Mutations in a minibinder against an HTH luxR-type domain-containing protein

The target is an HTH luxR-type domain-containing protein from candidate division NC10.

Target sequence, possibly a single domain of the protein: MDRISTRWFHDNIFSERLGLTRREVEVLTWVTDGKTNAEIGEILDTSPRTVQKHLEHIFEKLGVGTRTAAAARARALTFSHESQIASLL

Starting binder sequence: LERVFRRARRMLREAGLSKEELFYILYAAYRASQGRRRPSALVKRAMRRVQRIKDEEPDSERQARRIRRAIEELIDDLEAVLAEEEAQ

None of these binders has been made or assayed, so all structures and outcomes are computed predictions.

Step 1 introduces Tyr24Leu and Ala28Thr into the binder's second helix, and predicted affinity is essentially unchanged. Tyr24 lies against target Ile13, His81, Gln84 and Ile85 and hydrogen-bonds to His81. Leucine cannot form that bond but covers much of the same patch, reaching target Phe9 in place of Ile13. Thr28, like the alanine, rests on target Leu88. The starting design remains the template, the best design so far on which the next mutations are made.

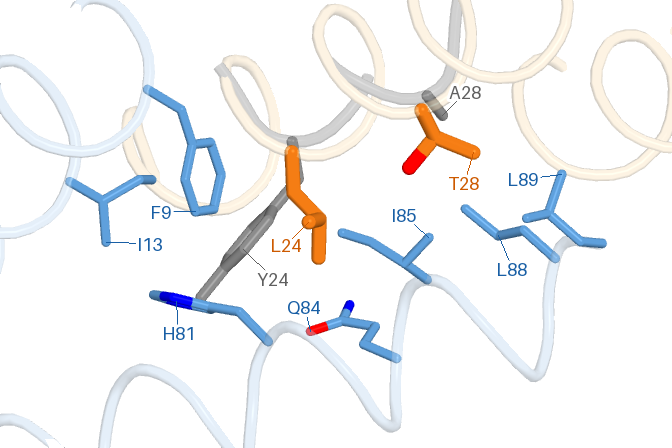
Tyr24Leu and Ala28Thr near target Phe9, Ile13, His81 and Leu88, with old side chains gray, new ones orange and target residues blue. Each close-up shows one of several predicted models, with close polar atoms joined by dashes; the text counts only contacts that most of the models share.

Step 2 pairs Ala28Thr with Gln34Glu, and predicted affinity decreases sharply. In the template, Ala28 sits against target Leu88, while Gln34, in a loop, only grazes target Met1 and Asp2. The variant cannot be placed reliably on the target, so no new contacts are available to explain the loss, and it is discarded.

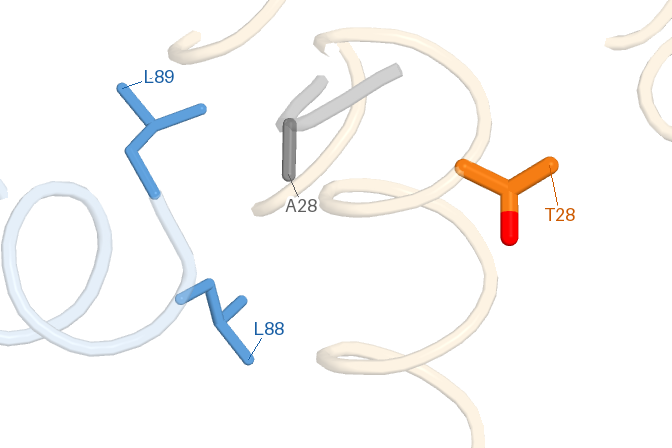
Ala28Thr beside target Leu88 and Leu89, with the variant superimposed on the template's pose.

Step 3 combines Tyr24Leu with Gln34Glu and is predicted to stabilize the complex. Leu24 keeps contact with target Ile13, His81 and Ile85, and binder Glu20 takes over as the hydrogen-bond partner of His81. Glu34 settles against target Met1. Each mutation has already appeared alongside Ala28Thr without benefit, which suggests that the threonine is a liability. This variant becomes the template.

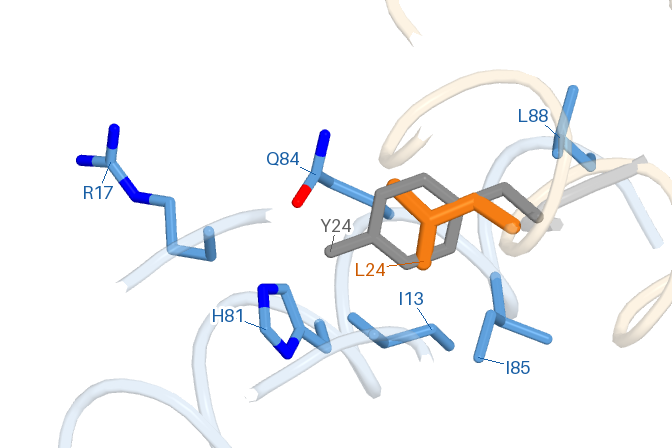
Tyr24Leu among target Ile13, His81, Gln84 and Ile85.

In step 4, Arg7Lys and Tyr30Phe increase predicted affinity. Lys7, in the first helix, reproduces the arginine's hydrogen bond to the backbone of target Ser87 and its contact with Leu88. Phe30, in the second helix, stays on target Ser5 and Phe9 but gives up Met1 and a hydrogen bond to the Asp2 backbone. The ring thus appears to matter more than the hydroxyl, although the contacts do not explain the gain. Both mutations are kept.

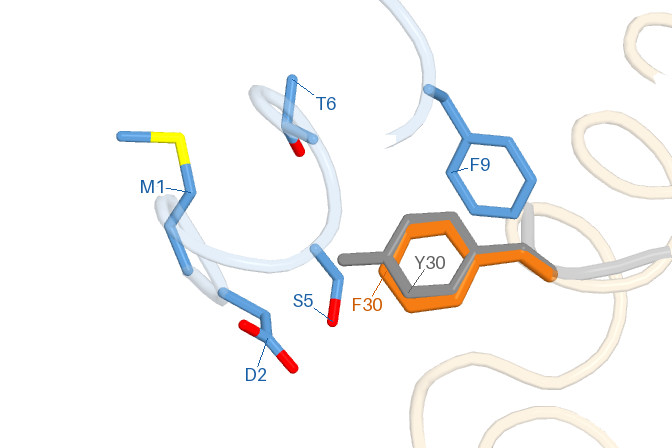
Tyr30Phe with target Met1, Asp2, Ser5 and Phe9.

Step 5, Glu20Gln with Met47Tyr, is far inferior by the score. In the template, Glu20 of the second helix forms a salt bridge with target Arg17 and a hydrogen bond with His81, and Met47 of the third helix fits against target Ser5, Trp8 and Phe9. The variant has no dependable binding geometry. Either the lost charge or the replacement of a flexible chain by a rigid ring could be responsible, and neither mutation is retained.

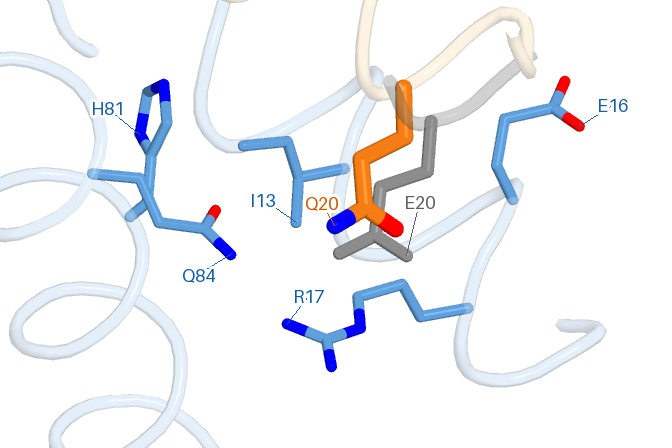
Glu20Gln near target Glu16, Arg17 and His81.

Step 6 makes Glu20Arg and Ala28Ser, which are predicted to destabilize the complex severely. Again the binder's position is uncertain. Arginine would put a positive charge where Glu20 pairs with target Arg17, and serine would bring a hydroxyl to the nonpolar target Leu88. Together with step 5, this points to a need for an acid at position 20, though neither step isolates it. The template stands.

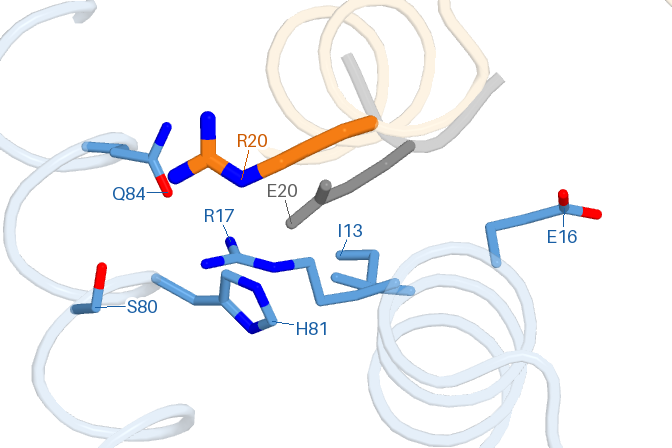
Glu20Arg near target Arg17 and His81, with the variant overlaid on the template's pose.

With Ala8Leu and Arg36His in step 7, predicted affinity increases. Ala8, in the first helix, has no lasting contact with the target, whereas Leu8 just reaches target Leu88. Loop position 36 makes no consistent contact in either form. Elsewhere, binder Met11 meets target Leu88, and binder Tyr27 contacts and hydrogen-bonds to target Glu82. In exchange, binder Lys7 loses its bond to target Ser87, and binder Leu24 and Ala28 draw back from target Ile85 and Leu88, respectively. The gain may reflect this resettling, and both mutations enter the template.

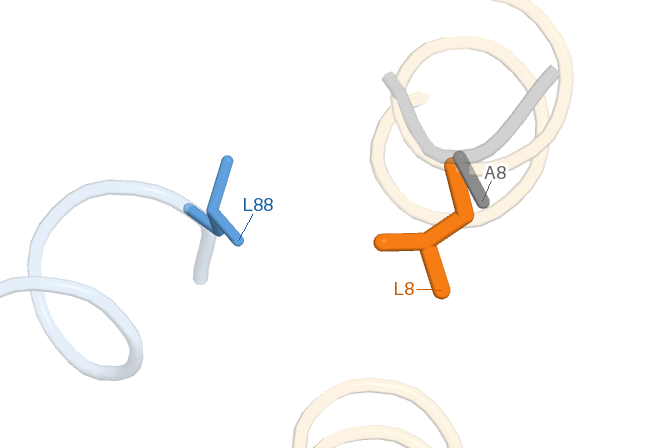
Ala8Leu beside target Leu88.

Step 8 tests Ala28Thr with Ala41Arg, and the variant is inferior by the score. Ala28 now only skims target Ile85, Leu88 and Leu89, and threonine makes no firmer contact. Position 41, in the third helix, engages the target neither before nor after. Binder Tyr27 gains a hydrogen bond to target His10, so the contacts offer no clear cause for the decline, although it fits the earlier doubt about Thr28. Both mutations are dropped.

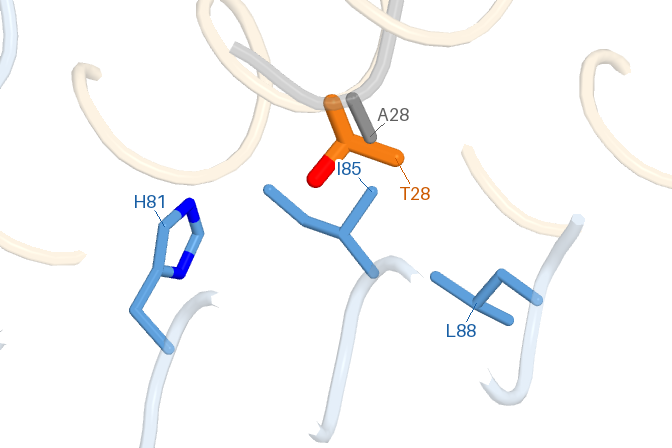
Ala28Thr with target His81, Ile85 and Leu88.

Leu24Val and Arg31Tyr, in step 9, produce a large decrease in predicted affinity. The shorter valine leaves target Ile13 and His81 and contacts Gln84 instead. Arg31, also in the second helix, lies along target Met1 and Ile85 and forms a salt bridge with Glu82; tyrosine touches Met1 and Leu89 but cannot supply the charge. Binder Tyr27 also parts from target Glu82, and a new hydrogen bond from binder Glu34 to the target Met1 backbone evidently does not compensate. The template is unchanged.

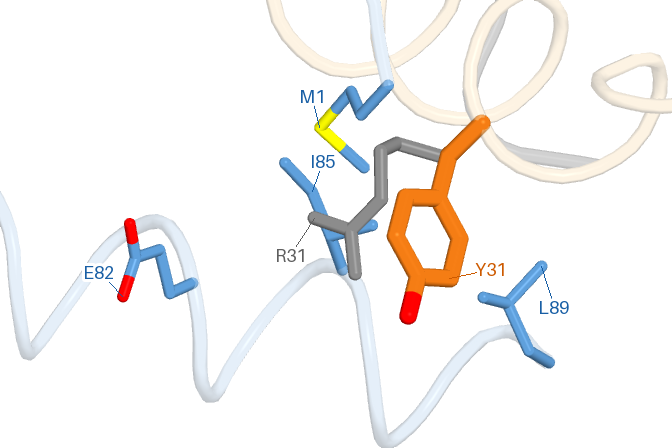
Arg31Tyr among target Met1, Glu82, Ile85 and Leu89.

Step 10 applies Leu8Gly and Phe30Tyr and is predicted to destabilize the complex. Gly8 loses the light contact with target Leu88, and Tyr30 recovers its hydrogen bond to the target Asp2 backbone. The shifts of step 7 reverse, including the contact between binder Met11 and target Leu88, which hints that they depend on Leu8. Glycine also tends to weaken helices, but its effect cannot be separated from that of the tyrosine. Neither is carried forward.

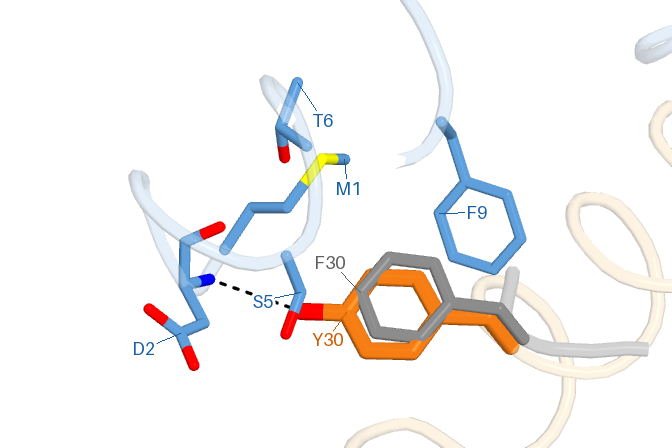
Phe30Tyr with target Met1, Asp2, Ser5 and Phe9.

In step 11, Phe23Asn and Phe30Thr decrease predicted affinity greatly. Phe23, in the second helix, covers target Trp8, Asn12 and Glu16, while Phe30 covers target Asp2, Ser5 and Phe9. No trustworthy model of the complex emerges for the variant, probably because small polar side chains cannot replace the rings against the target's aromatic surface. Both phenylalanines stay.

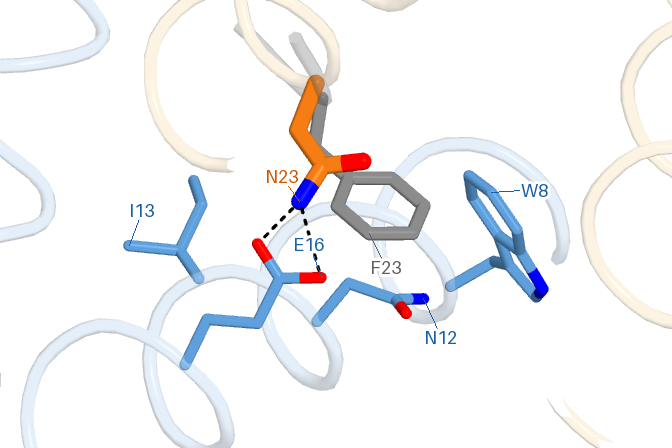
Phe23Asn facing target Trp8, Asn12, Ile13 and Glu16.

Step 12 brings in Leu8Arg and Leu24Gln, a pair that is much inferior by the score. Arg8 engages target Leu88 more closely than leucine does and hydrogen-bonds to its backbone. Gln24, however, trades target Ile13 and His81 for Ile85. Binder Val4 also loses target Leu89, and binder Tyr27 loses target Glu82. The lost packing plausibly outweighs the added bond, and the variant is set aside.

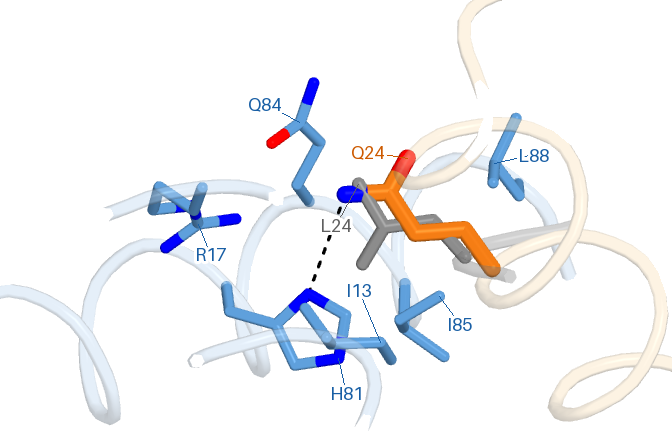
Leu24Gln among target Ile13, His81, Gln84 and Ile85.

Step 13 joins Leu24Gln to Lys54Arg, and predicted affinity decreases. Gln24 again leaves target Ile13 and His81, this time to hydrogen-bond with Gln84. Arg54, in the third helix, preserves the lysine's hydrogen bond to target Asn12, though not its packing there, and adds a salt bridge with target Glu16. As the mutation shared with step 12, Leu24Gln is the likelier cause. The template is retained.

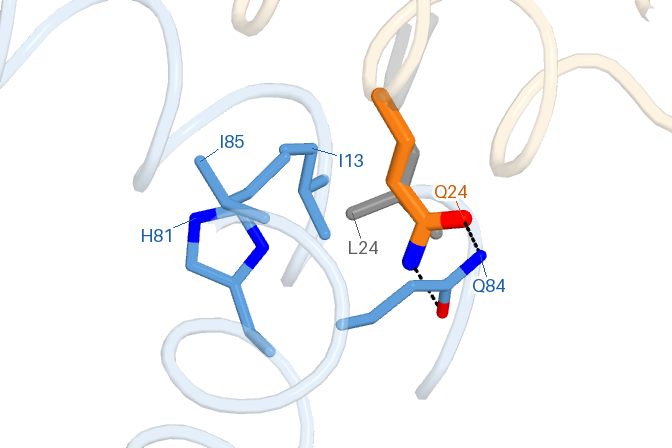
Leu24Gln with target Ile13, His81, Gln84 and Ile85.

Leu24Asp and Asp55Glu, in step 14, are predicted to destabilize the complex. Asp24 forms a salt bridge with target Arg17 and hydrogen bonds with His81 and Gln84, but it lacks the leucine's contact with Ile13. Position 55, in the third helix, has no stable target partner with either acid. The new polar bonds may not repay the cost of removing water from a charge at a partly hydrophobic site. Neither mutation is adopted.

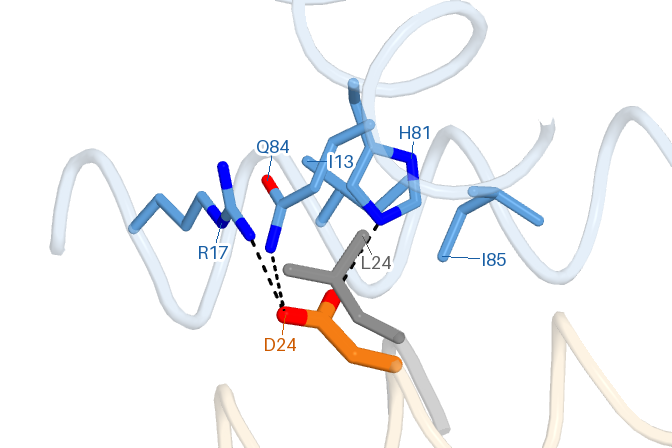
Leu24Asp near target Ile13, Arg17, His81 and Gln84.

Step 15, Met11Ile with His36Arg, is superior by the score. Ile11, in the first helix, touches target Leu88 more lightly than methionine does, while binder Leu8 now presses against it and binder Lys7 regains its bond to the target Ser87 backbone. Binder Tyr27 shifts its packing from target Glu82 to Ile13. The restored Arg36 still has no regular contact, so better seating of the first helix is a reasonable but unproven explanation. The variant becomes the template.

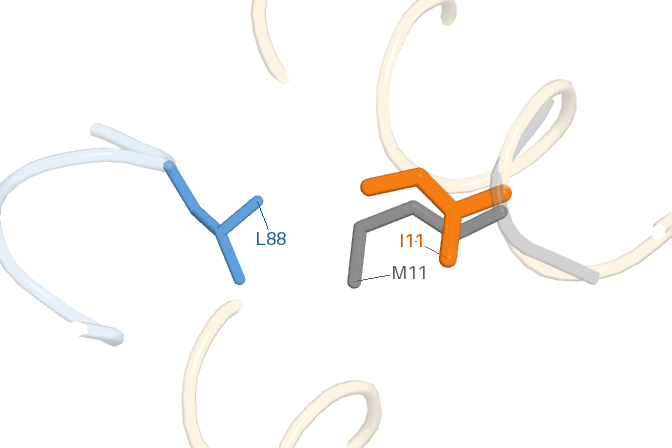
Met11Ile beside target Leu88.

Step 16 makes Glu34Val and Met47Phe, and predicted affinity decreases steeply. Val34 loses the glutamate's faint contact with target Met1 and Asp2. Phe47 touches target Ile4 instead of the methionine's Ser5, Trp8 and Phe9. Binder Phe23, Leu26 and Phe30 also lose target Ile13, Trp8 and Asp2, respectively. As in step 5, a ring at position 47 may fit poorly, although a second mutation accompanies it each time. The variant is rejected.

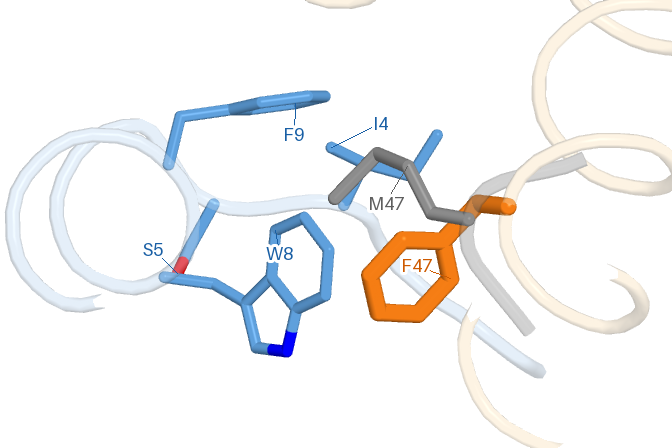
Met47Phe with target Ile4, Ser5, Trp8 and Phe9.

The best design overall is that of step 15, with predicted affinity far above that of the start. It carries Arg7Lys, Ala8Leu, Met11Ile, Tyr24Leu, Tyr30Phe and Gln34Glu, and its interface is modelled with confidence.

Final binder sequence: LERVFRKLRRILREAGLSKEELFLILYAAFRASEGRRRPSALVKRAMRRVQRIKDEEPDSERQARRIRRAIEELIDDLEAVLAEEEAQ

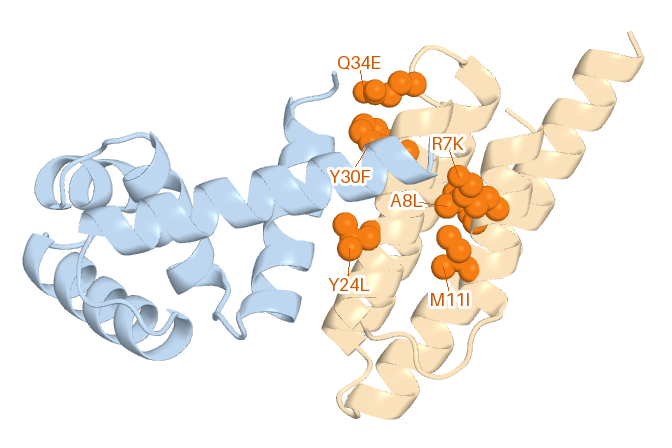
The whole final complex, with the target pale blue, the binder pale orange and side chains that differ from the start as orange spheres.

The predictions favor a binder that covers target Trp8, Phe9 and Ile13 with a broad hydrophobic face: aromatic Phe23, Tyr27 and Phe30, supported by Leu26, Val50 and a flexible Met47. Leucine suits position 24, where it spans target Ile13, His81 and Ile85. Around target Leu88 and Leu89, the favored binder residues are nonpolar Val4 and Leu8, a small Ala28, and Lys7, which also bonds to the target backbone.

Complementary charges surround this core in the model. Binder Lys19, Glu20, Arg31 and Lys44 pair with target Glu16, Arg17, Glu82 and Asp2, respectively, while binder Gln51 and Lys54 hydrogen-bond to target Trp8 and Asn12. The predictions disfavor removing the charge at 20 or 31, valine, glutamine or aspartate at 24, small polar residues at 23 and 30, a hydroxyl at 28, glycine or arginine at 8, and a ring at 47. These preferences are inferred from paired mutations, and unmutated positions are judged by their contacts alone. Across the series, the predictions favor keeping hydrophobic packing over trading it for extra polar bonds.